An arginine, with its long, positively charged side chain, stands out from the leucine-rich, mostly helical binding site on the UPF0122 protein DIU82_02610, from an unclassified member of the Bacillota. The ligand is a 64-residue minibinder. Every structure and binding effect described here is predicted by computation, and none is measured in the laboratory.

Target sequence: MTAENQVRLHLLYDFYGQLLTEKQRSFFELYHHDDLSLGEIAEQHGVSRQAVYDILKRAERTLEELESKLQLVERFLRERQVVEELDRELAALQEDIARLAGGSGGAGAGQDAGPRDELVARIRQRVRGIRERLRTLTADEQ

Starting binder sequence: MSEEELVSLEPVRRFARRYGLSKDEVYYVLALVAESFGDDDVVYYFVRRGDDVRLVAYRRRRRR

Folding the sequences together gives this model.
Amino acid sequence: MTAENQVRLHLLYDFYGQLLTEKQRSFFELYHHDDLSLGEIAEQHGVSRQAVYDILKRAERTLEELESKLQLVERFLRERQVVEELDRELAALQEDIARLAGGSGGAGAGQDAGPRDELVARIRQRVRGIRERLRTLTADEQ
Amino acid sequence: MSEEELVSLEPVRRFARRYGLSKDEVYYVLALVAESFGDDDVVYYFVRRGDDVRLVAYRRRRRR
């Protein structure tokens, strides 16, 4: 199983796991979180290896069916991706603005540099504020 | 032929409140939760009995 598939499966469980049966949750956590083998879970619970596999497959199917209808994980991932992309663009803009202020400071253009420095400072403050709002949106989605 | 068991709906109610599910979505979640108790020969349904909801088991008659 790929790392992407494991991340997706854990997200499905985070959103929908409370809707699974107690046995499904227990086997899911033992297998996916605690890394027990099918054989170890089977021995621990007095059931066959096939029974453990069947219960895990049913749990995973239930999680996927809930997602196919409700799309909570897809919405979360889409919104998070947009927010992260915007934050990266704003971070790059902050660096460009900082270089302009540093380069302008070396130009020696007295009064022309003064108004430009104030504009750069205001732009940096606006970018910082936008980034802070984006981080708040991402933190609230959990 | 049928067995009745009282099942707590609090996990579904909490889930529905948290994510703002419509009544149709709640019904869909209940149907999927009931299915997770079943197997090839037994199907479970939620049925309303007064103010309570019960999980009722039915044995499948025909397998094709």

The arginine is target R58, which in the starting model forms backbone hydrogen bonds with binder E35 and G38, where the binder's second helix runs into a loop. Elsewhere, the binder's first two helices rest against a patch that includes target F15, L19, L66, L70 and L72. Each trial makes one or two swaps in the best design so far, called the parent, and is judged against it.

Trial 1 combines L32→F and F37→L in the binder's second helix. L32 packs against target E65 and L66, and F37 against target T21. The variant ranks worse than the parent. It has no reliable docked model, so its contacts are unknown. A ring may be too bulky at position 32, or leucine a poor fit at 37, but the pair cannot be separated.

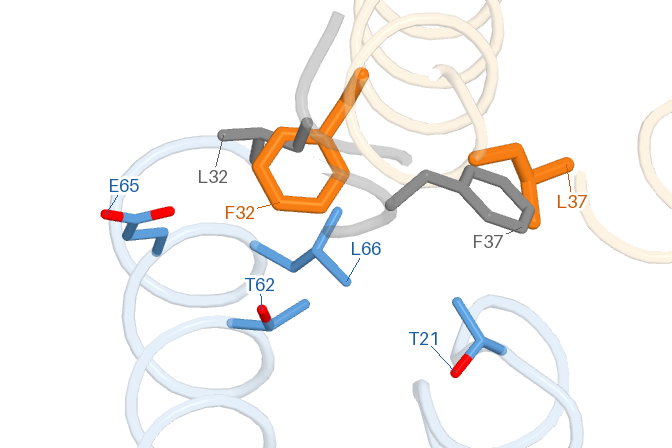
The swaps L32→F and F37→L near target T21, T62, E65 and L66, with old side chains in gray, new ones in orange and target residues in blue. The close-ups each come from a single predicted structure, whose polar contacts are dashed; the description keeps to bonds found in a majority of the models.

Trial 2 makes R14→V and R18→H in the first helix. Binder R14 only grazes target Q18, while binder R18 hydrogen-bonds to the backbone of the target's last residue, Q142. The variant is predicted to bind more weakly, and its placement is uncertain. Losing the reach or positive charge of either arginine could be responsible.

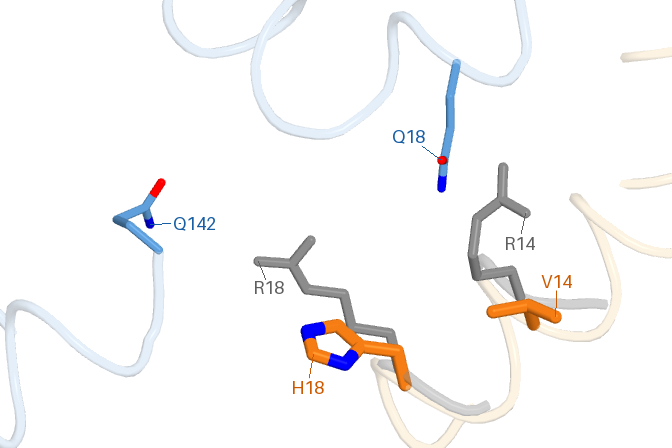
R18→H and R14→V with target Q18 and Q142.

Trial 3 reverses a charge with E35→K. Besides its backbone hydrogen bond with target R58, binder E35 lies close to the similarly charged target E65. The swap is predicted to be tolerated, without gain, and the parent stays. The lysine forms a salt bridge with E65 and binder F37 gains contact with target L20, but binder G38 loses its bond with R58. These changes may cancel.

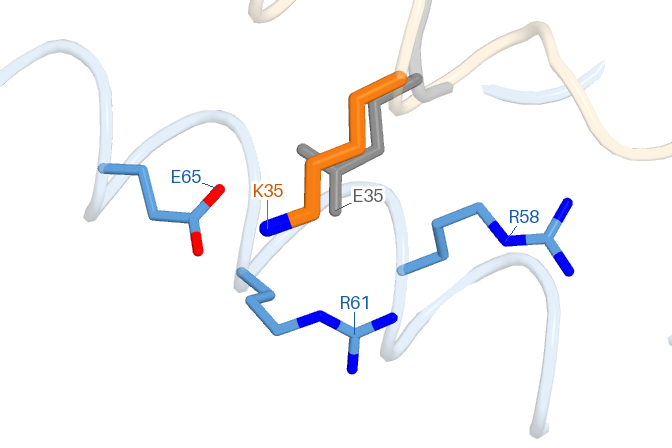
E35→K beside target R58, R61 and E65.

Trial 4 reverses another charge in the second helix with E25→R, where the glutamate packs against target L70. The design ranks worse and cannot be placed with confidence. Target K69 is next to L70, so a positive charge may be unwelcome here, although the parent shows no salt bridge to that lysine.

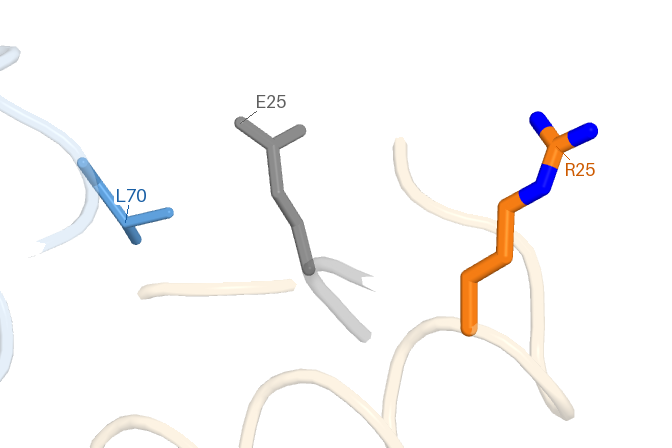
E25→R near target L70, with the variant laid onto the parent's pose.

Trial 5 introduces G38→L at the loop glycine that shares a backbone hydrogen bond with target R58. Predicted binding is essentially unchanged. The leucine makes no lasting contact with the target, which suggests that this particular bond is dispensable and that the added side chain finds nothing to pack against.

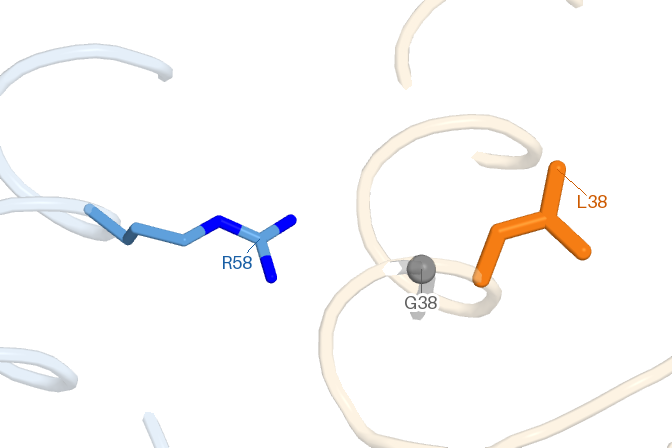
G38→L beside target R58.

In trial 6, Y19→L replaces a first-helix tyrosine that lies against target F15 and L72. The swap is predicted to be severely damaging, and no dependable binding mode emerges. Leucine is hydrophobic but shorter and lacks a flat face, so it probably cannot cover both target residues as the ring does.

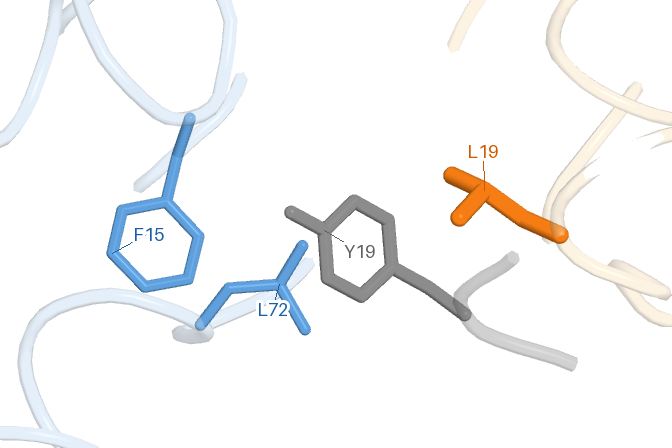
Y19→L near target F15 and L72, with the variant laid onto the parent's pose.

Trial 7 returns to the binder phenylalanine resting on target T21, with F37→M. The variant ranks level with the parent. Methionine keeps the T21 contact, although binder G38 loses its bond with target R58. A flexible nonpolar chain appears to do the ring's job here.

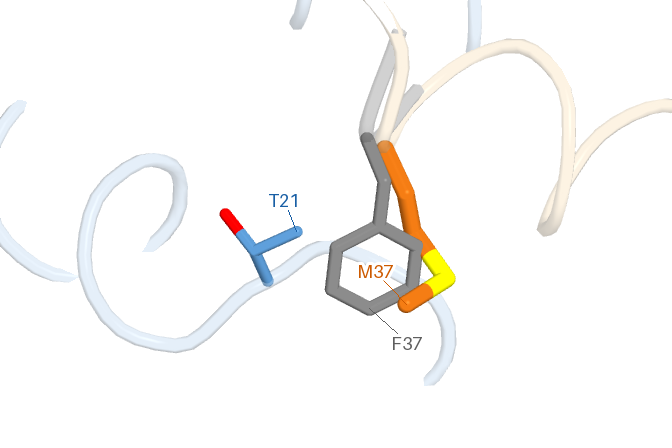
F37→M against target T21.

Trial 8 pairs F15→L with E35→D. Binder F15, in the first helix, nestles among target Y16, Q18, L19, L70 and L72, while binder E35 has its backbone bond with R58 and lies near E65. The pair is predicted to weaken binding, and the complex is poorly defined. Since position 35 accepts lysine, shrinking the well-surrounded ring is the likelier cause, but neither swap is tested alone.

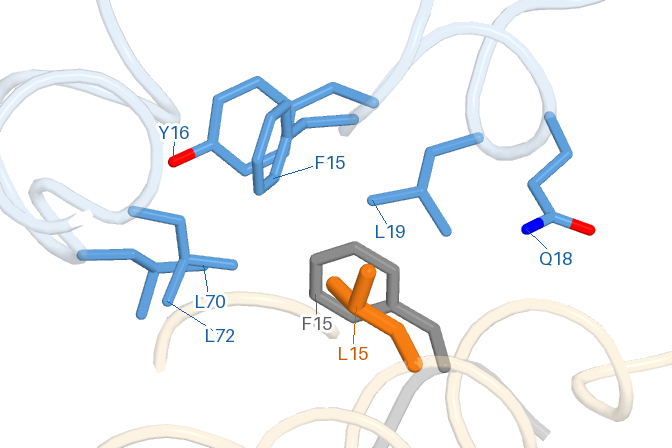
Binder F15→L among target F15, Y16, Q18, L19, L70 and L72.

Trial 9 makes S36→F near the end of the second helix, where the serine only brushes target T21, Q24, R58 and T62. It ranks worse, with no trustworthy model of the complex. These neighbours are all polar, and a large ring would probably crowd them while offering no hydrogen bonds.

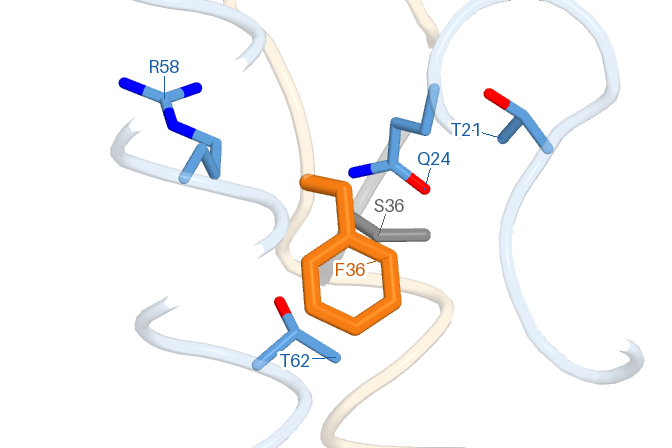
S36→F among target T21, Q24, R58 and T62.

Trial 10 combines E25→D, at the contact with target L70, and E35→S, at the position next to target R58 and E65. Together they are predicted to be neutral. Aspartate still packs against L70, the serine has no persistent partner, and binder G38 loses its bond with R58. Position 25 seems to accept a shorter acid, while position 35 seems to need no long side chain.

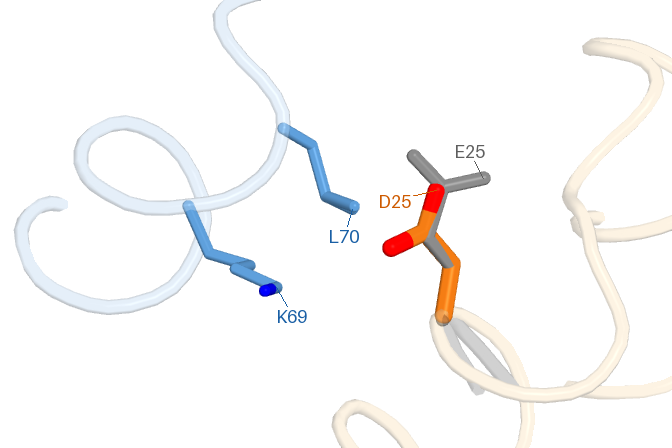
E25→D beside target K69 and L70.

Trial 11 introduces V29→E and G38→D. Binder V29, in the second helix, packs against target L19 and L66, and G38 has its backbone bond with R58. The variant is predicted to bind far more weakly and has no credible docked arrangement. Burying a carboxylate between leucines is costly, which makes V29→E the main suspect, though the loop aspartate may contribute.

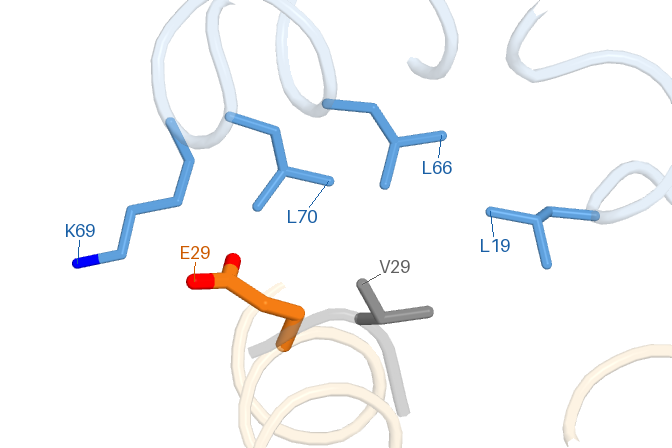
V29→E near target L19, L66, K69 and L70, with the variant laid onto the parent's pose.

Trial 12 trims the binder glutamate that touches target L70, with E25→A. This is predicted to be damaging, and the binder's position becomes uncertain. Alanine suits a helix, so the loss more plausibly reflects the missing charge or packing than a weakened fold.

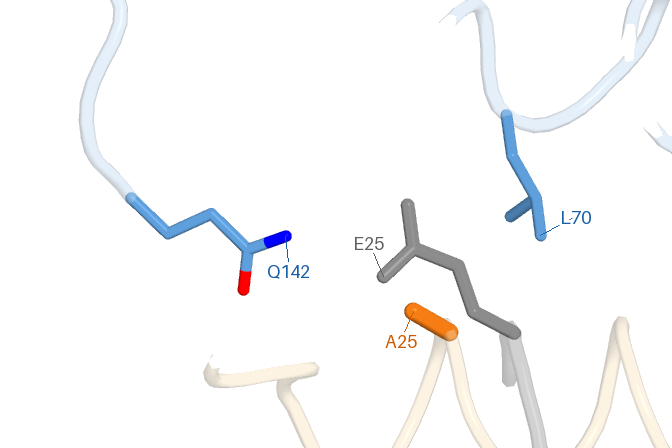
E25→A with target L70 and Q142.

In trial 13, D39→R changes a binder loop residue that makes only glancing contact with target R58. The design ranks below the parent and yields no reliable interface. Replacing an acid with an arginine may turn a loose attraction to R58 into repulsion.

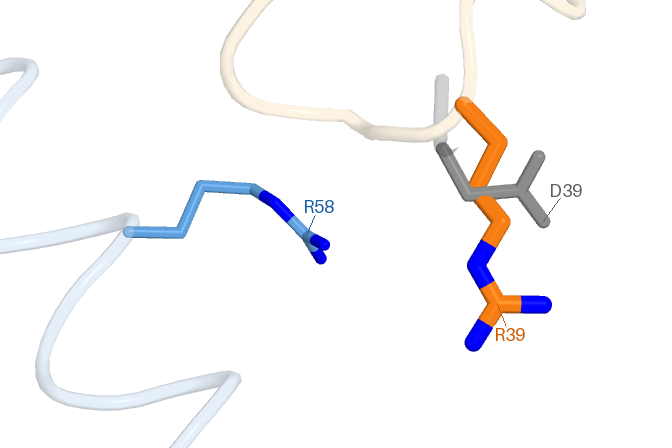
D39→R near target R58.

Trial 14 joins R14→N to E25→F. The binder arginine skims target Q18, and the glutamate lies against target L70. Predicted binding is weaker, with no well-defined pose. A ring next to a leucine is chemically reasonable, but it removes the acid present in both designs that do well at position 25, and the change at 14 may share the blame.

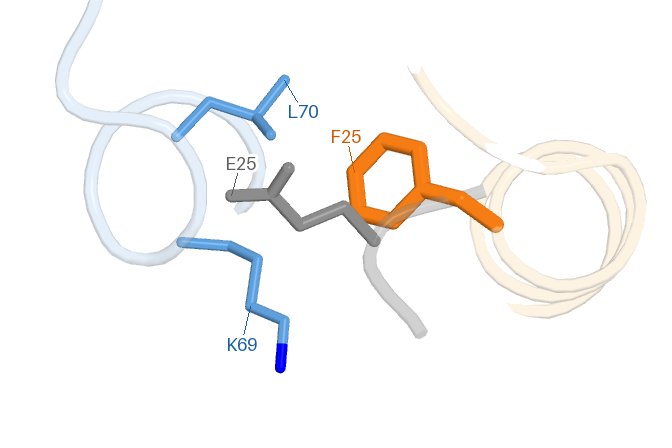
E25→F beside target K69 and L70.

Trial 15 tests E25→I alone at the same contact with target L70. The variant ranks worse and cannot be docked convincingly. Arginine, alanine and isoleucine each lose ground here, whereas aspartate is tolerated in its pairing, so negative charge seems to matter more than hydrophobicity. The contact with a leucine does not itself explain this preference.

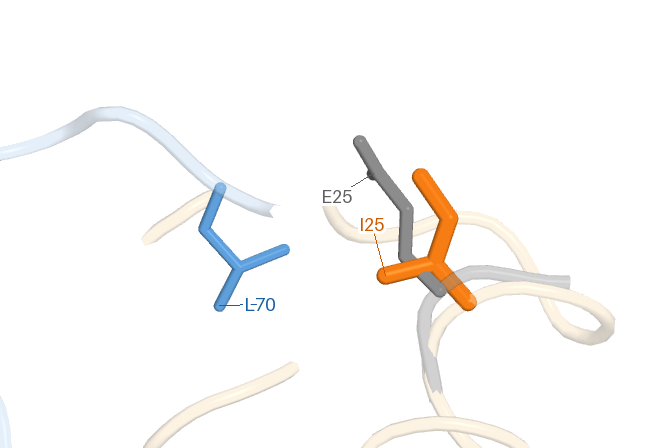
E25→I beside target L70.

Trial 16 makes L21→F in the loop between the binder's first two helices, where the leucine has only marginal contact with target L70. The variant ranks far worse, and its binding mode is unresolved. So slight a contact does not account for the loss. The larger ring may instead disturb the way the two helices sit together.

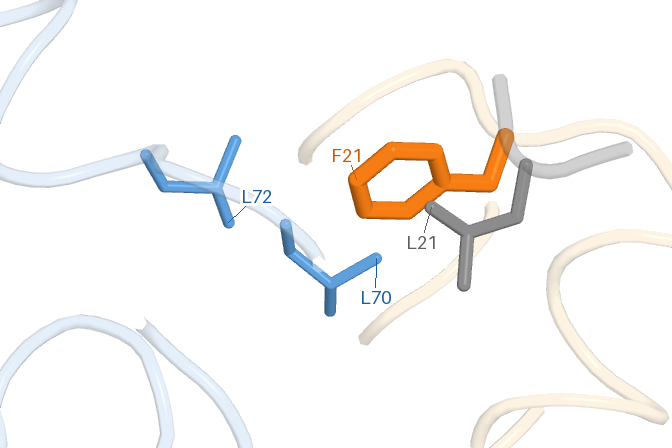
L21→F near target L70 and L72.

Trial 17 makes S36→N, at the binder serine lying loosely among target T21, Q24, R58 and T62. The variant is predicted to bind more tightly and becomes the new parent. Asparagine hydrogen-bonds to Q24 and T62, packs against T62 and forms a backbone hydrogen bond with R58, while binder F37 gains contact with target L20. The amide can both donate and accept hydrogen bonds, and it appears to reach partners that serine cannot without the bulk of phenylalanine.

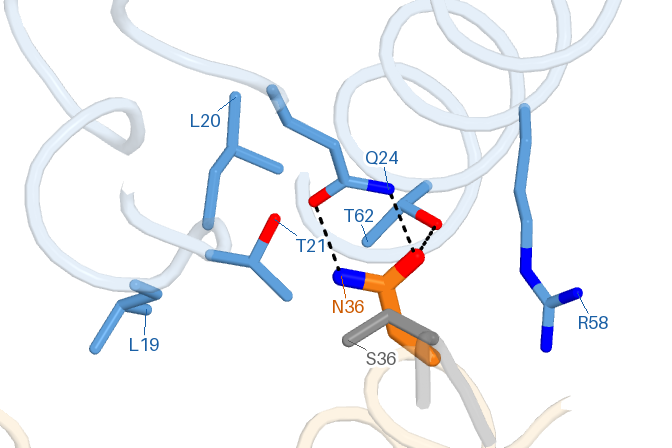
S36→N among target L19, L20, T21, Q24, R58 and T62.

Trial 18 adds S8→I and Y28→F to this parent. Binder S8, in the first helix, has no regular contact with the target, and Y28, in the second, packs against target K69. The pair is predicted to be strongly advantageous, and both swaps are carried forward. I8 still has no regular target contact, and F28 keeps the packing against K69. Elsewhere, binder V29 now reaches target L70, and N36 gains a further hydrogen bond with R58. Removing the hydroxyl may let the helix seat more closely, or isoleucine may stabilize the binder itself, and the gain cannot be assigned to either alone.

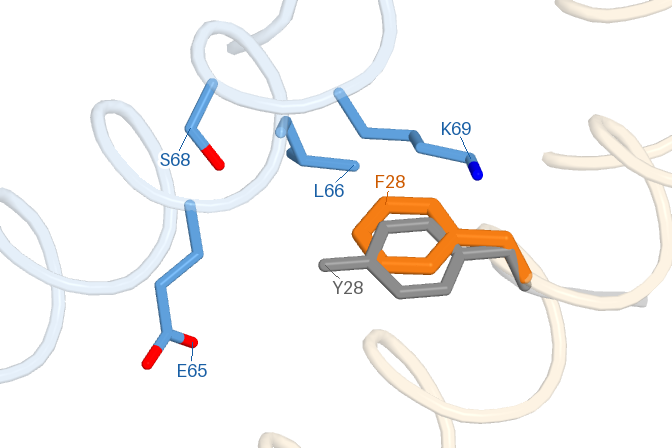
Y28→F near target E65, L66, S68 and K69.

Trial 19 makes F28→K, replacing the binder ring that rests on target K69. The variant is predicted to bind much more weakly, and the parent is kept. The binder shifts on the target, the new lysine finds no stable contact, and N36 loses the hydrogen bond it had gained with R58. Tyrosine and phenylalanine can both lie along the hydrocarbon part of K69, whereas lysine probably gives up that packing and brings like charges together.

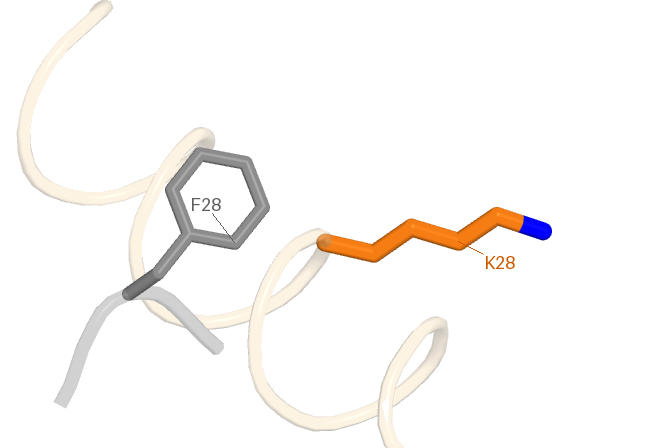
F28→K with the parent binder laid onto the new pose, where no target residue is close enough to be drawn.

The best design overall is that of trial 18, which carries S8→I, Y28→F and S36→N. It ranks far better than the starting binder, and its interface is predicted with confidence.

Final binder sequence: MSEEELVILEPVRRFARRYGLSKDEVYFVLALVAENFGDDDVVYYFVRRGDDVRLVAYRRRRRR

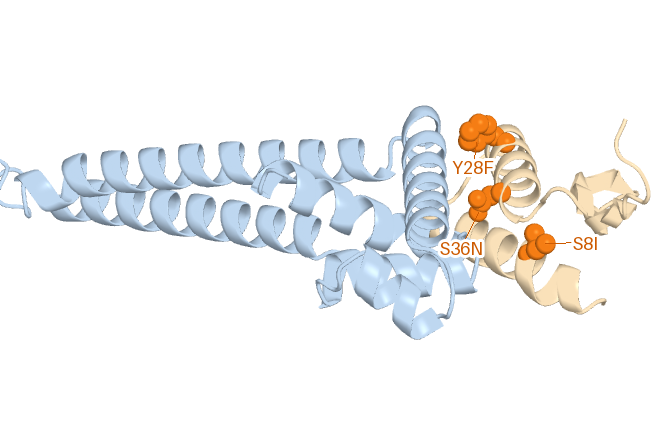
The whole final complex, with the target in pale blue, the binder in pale orange and the side chains that differ from the start as orange spheres.

For this target, the predictions favor a hydrophobic face with a polar anchor beside it. The face calls for an aromatic ring at binder position 19, against target F15 and L72, and probably another at binder position 15, among target Y16, L19 and L70. A ring at 28 covers target K69, with phenylalanine there and isoleucine at 8 in the best design. Aliphatic residues at binder positions 29, 32 and 33 meet target L19, L66 and L70, and either phenylalanine or methionine at 37 serves against target T21. The anchor is asparagine at binder position 36, which links target Q24, R58 and T62.

The predictions also favor keeping an acid at binder position 25, aspartate at 39 and leucine at 21, while positions 35 and 38 allow some variation. They argue against positive charge at 25, 28 or 39, against a bulky ring at 21 or 36, and against shrinking the ring at 19. More tentatively, since the evidence comes from paired swaps, they favor keeping the binder's arginines at 14 and 18 and avoiding a charge at 29, where the binder meets the target's leucines.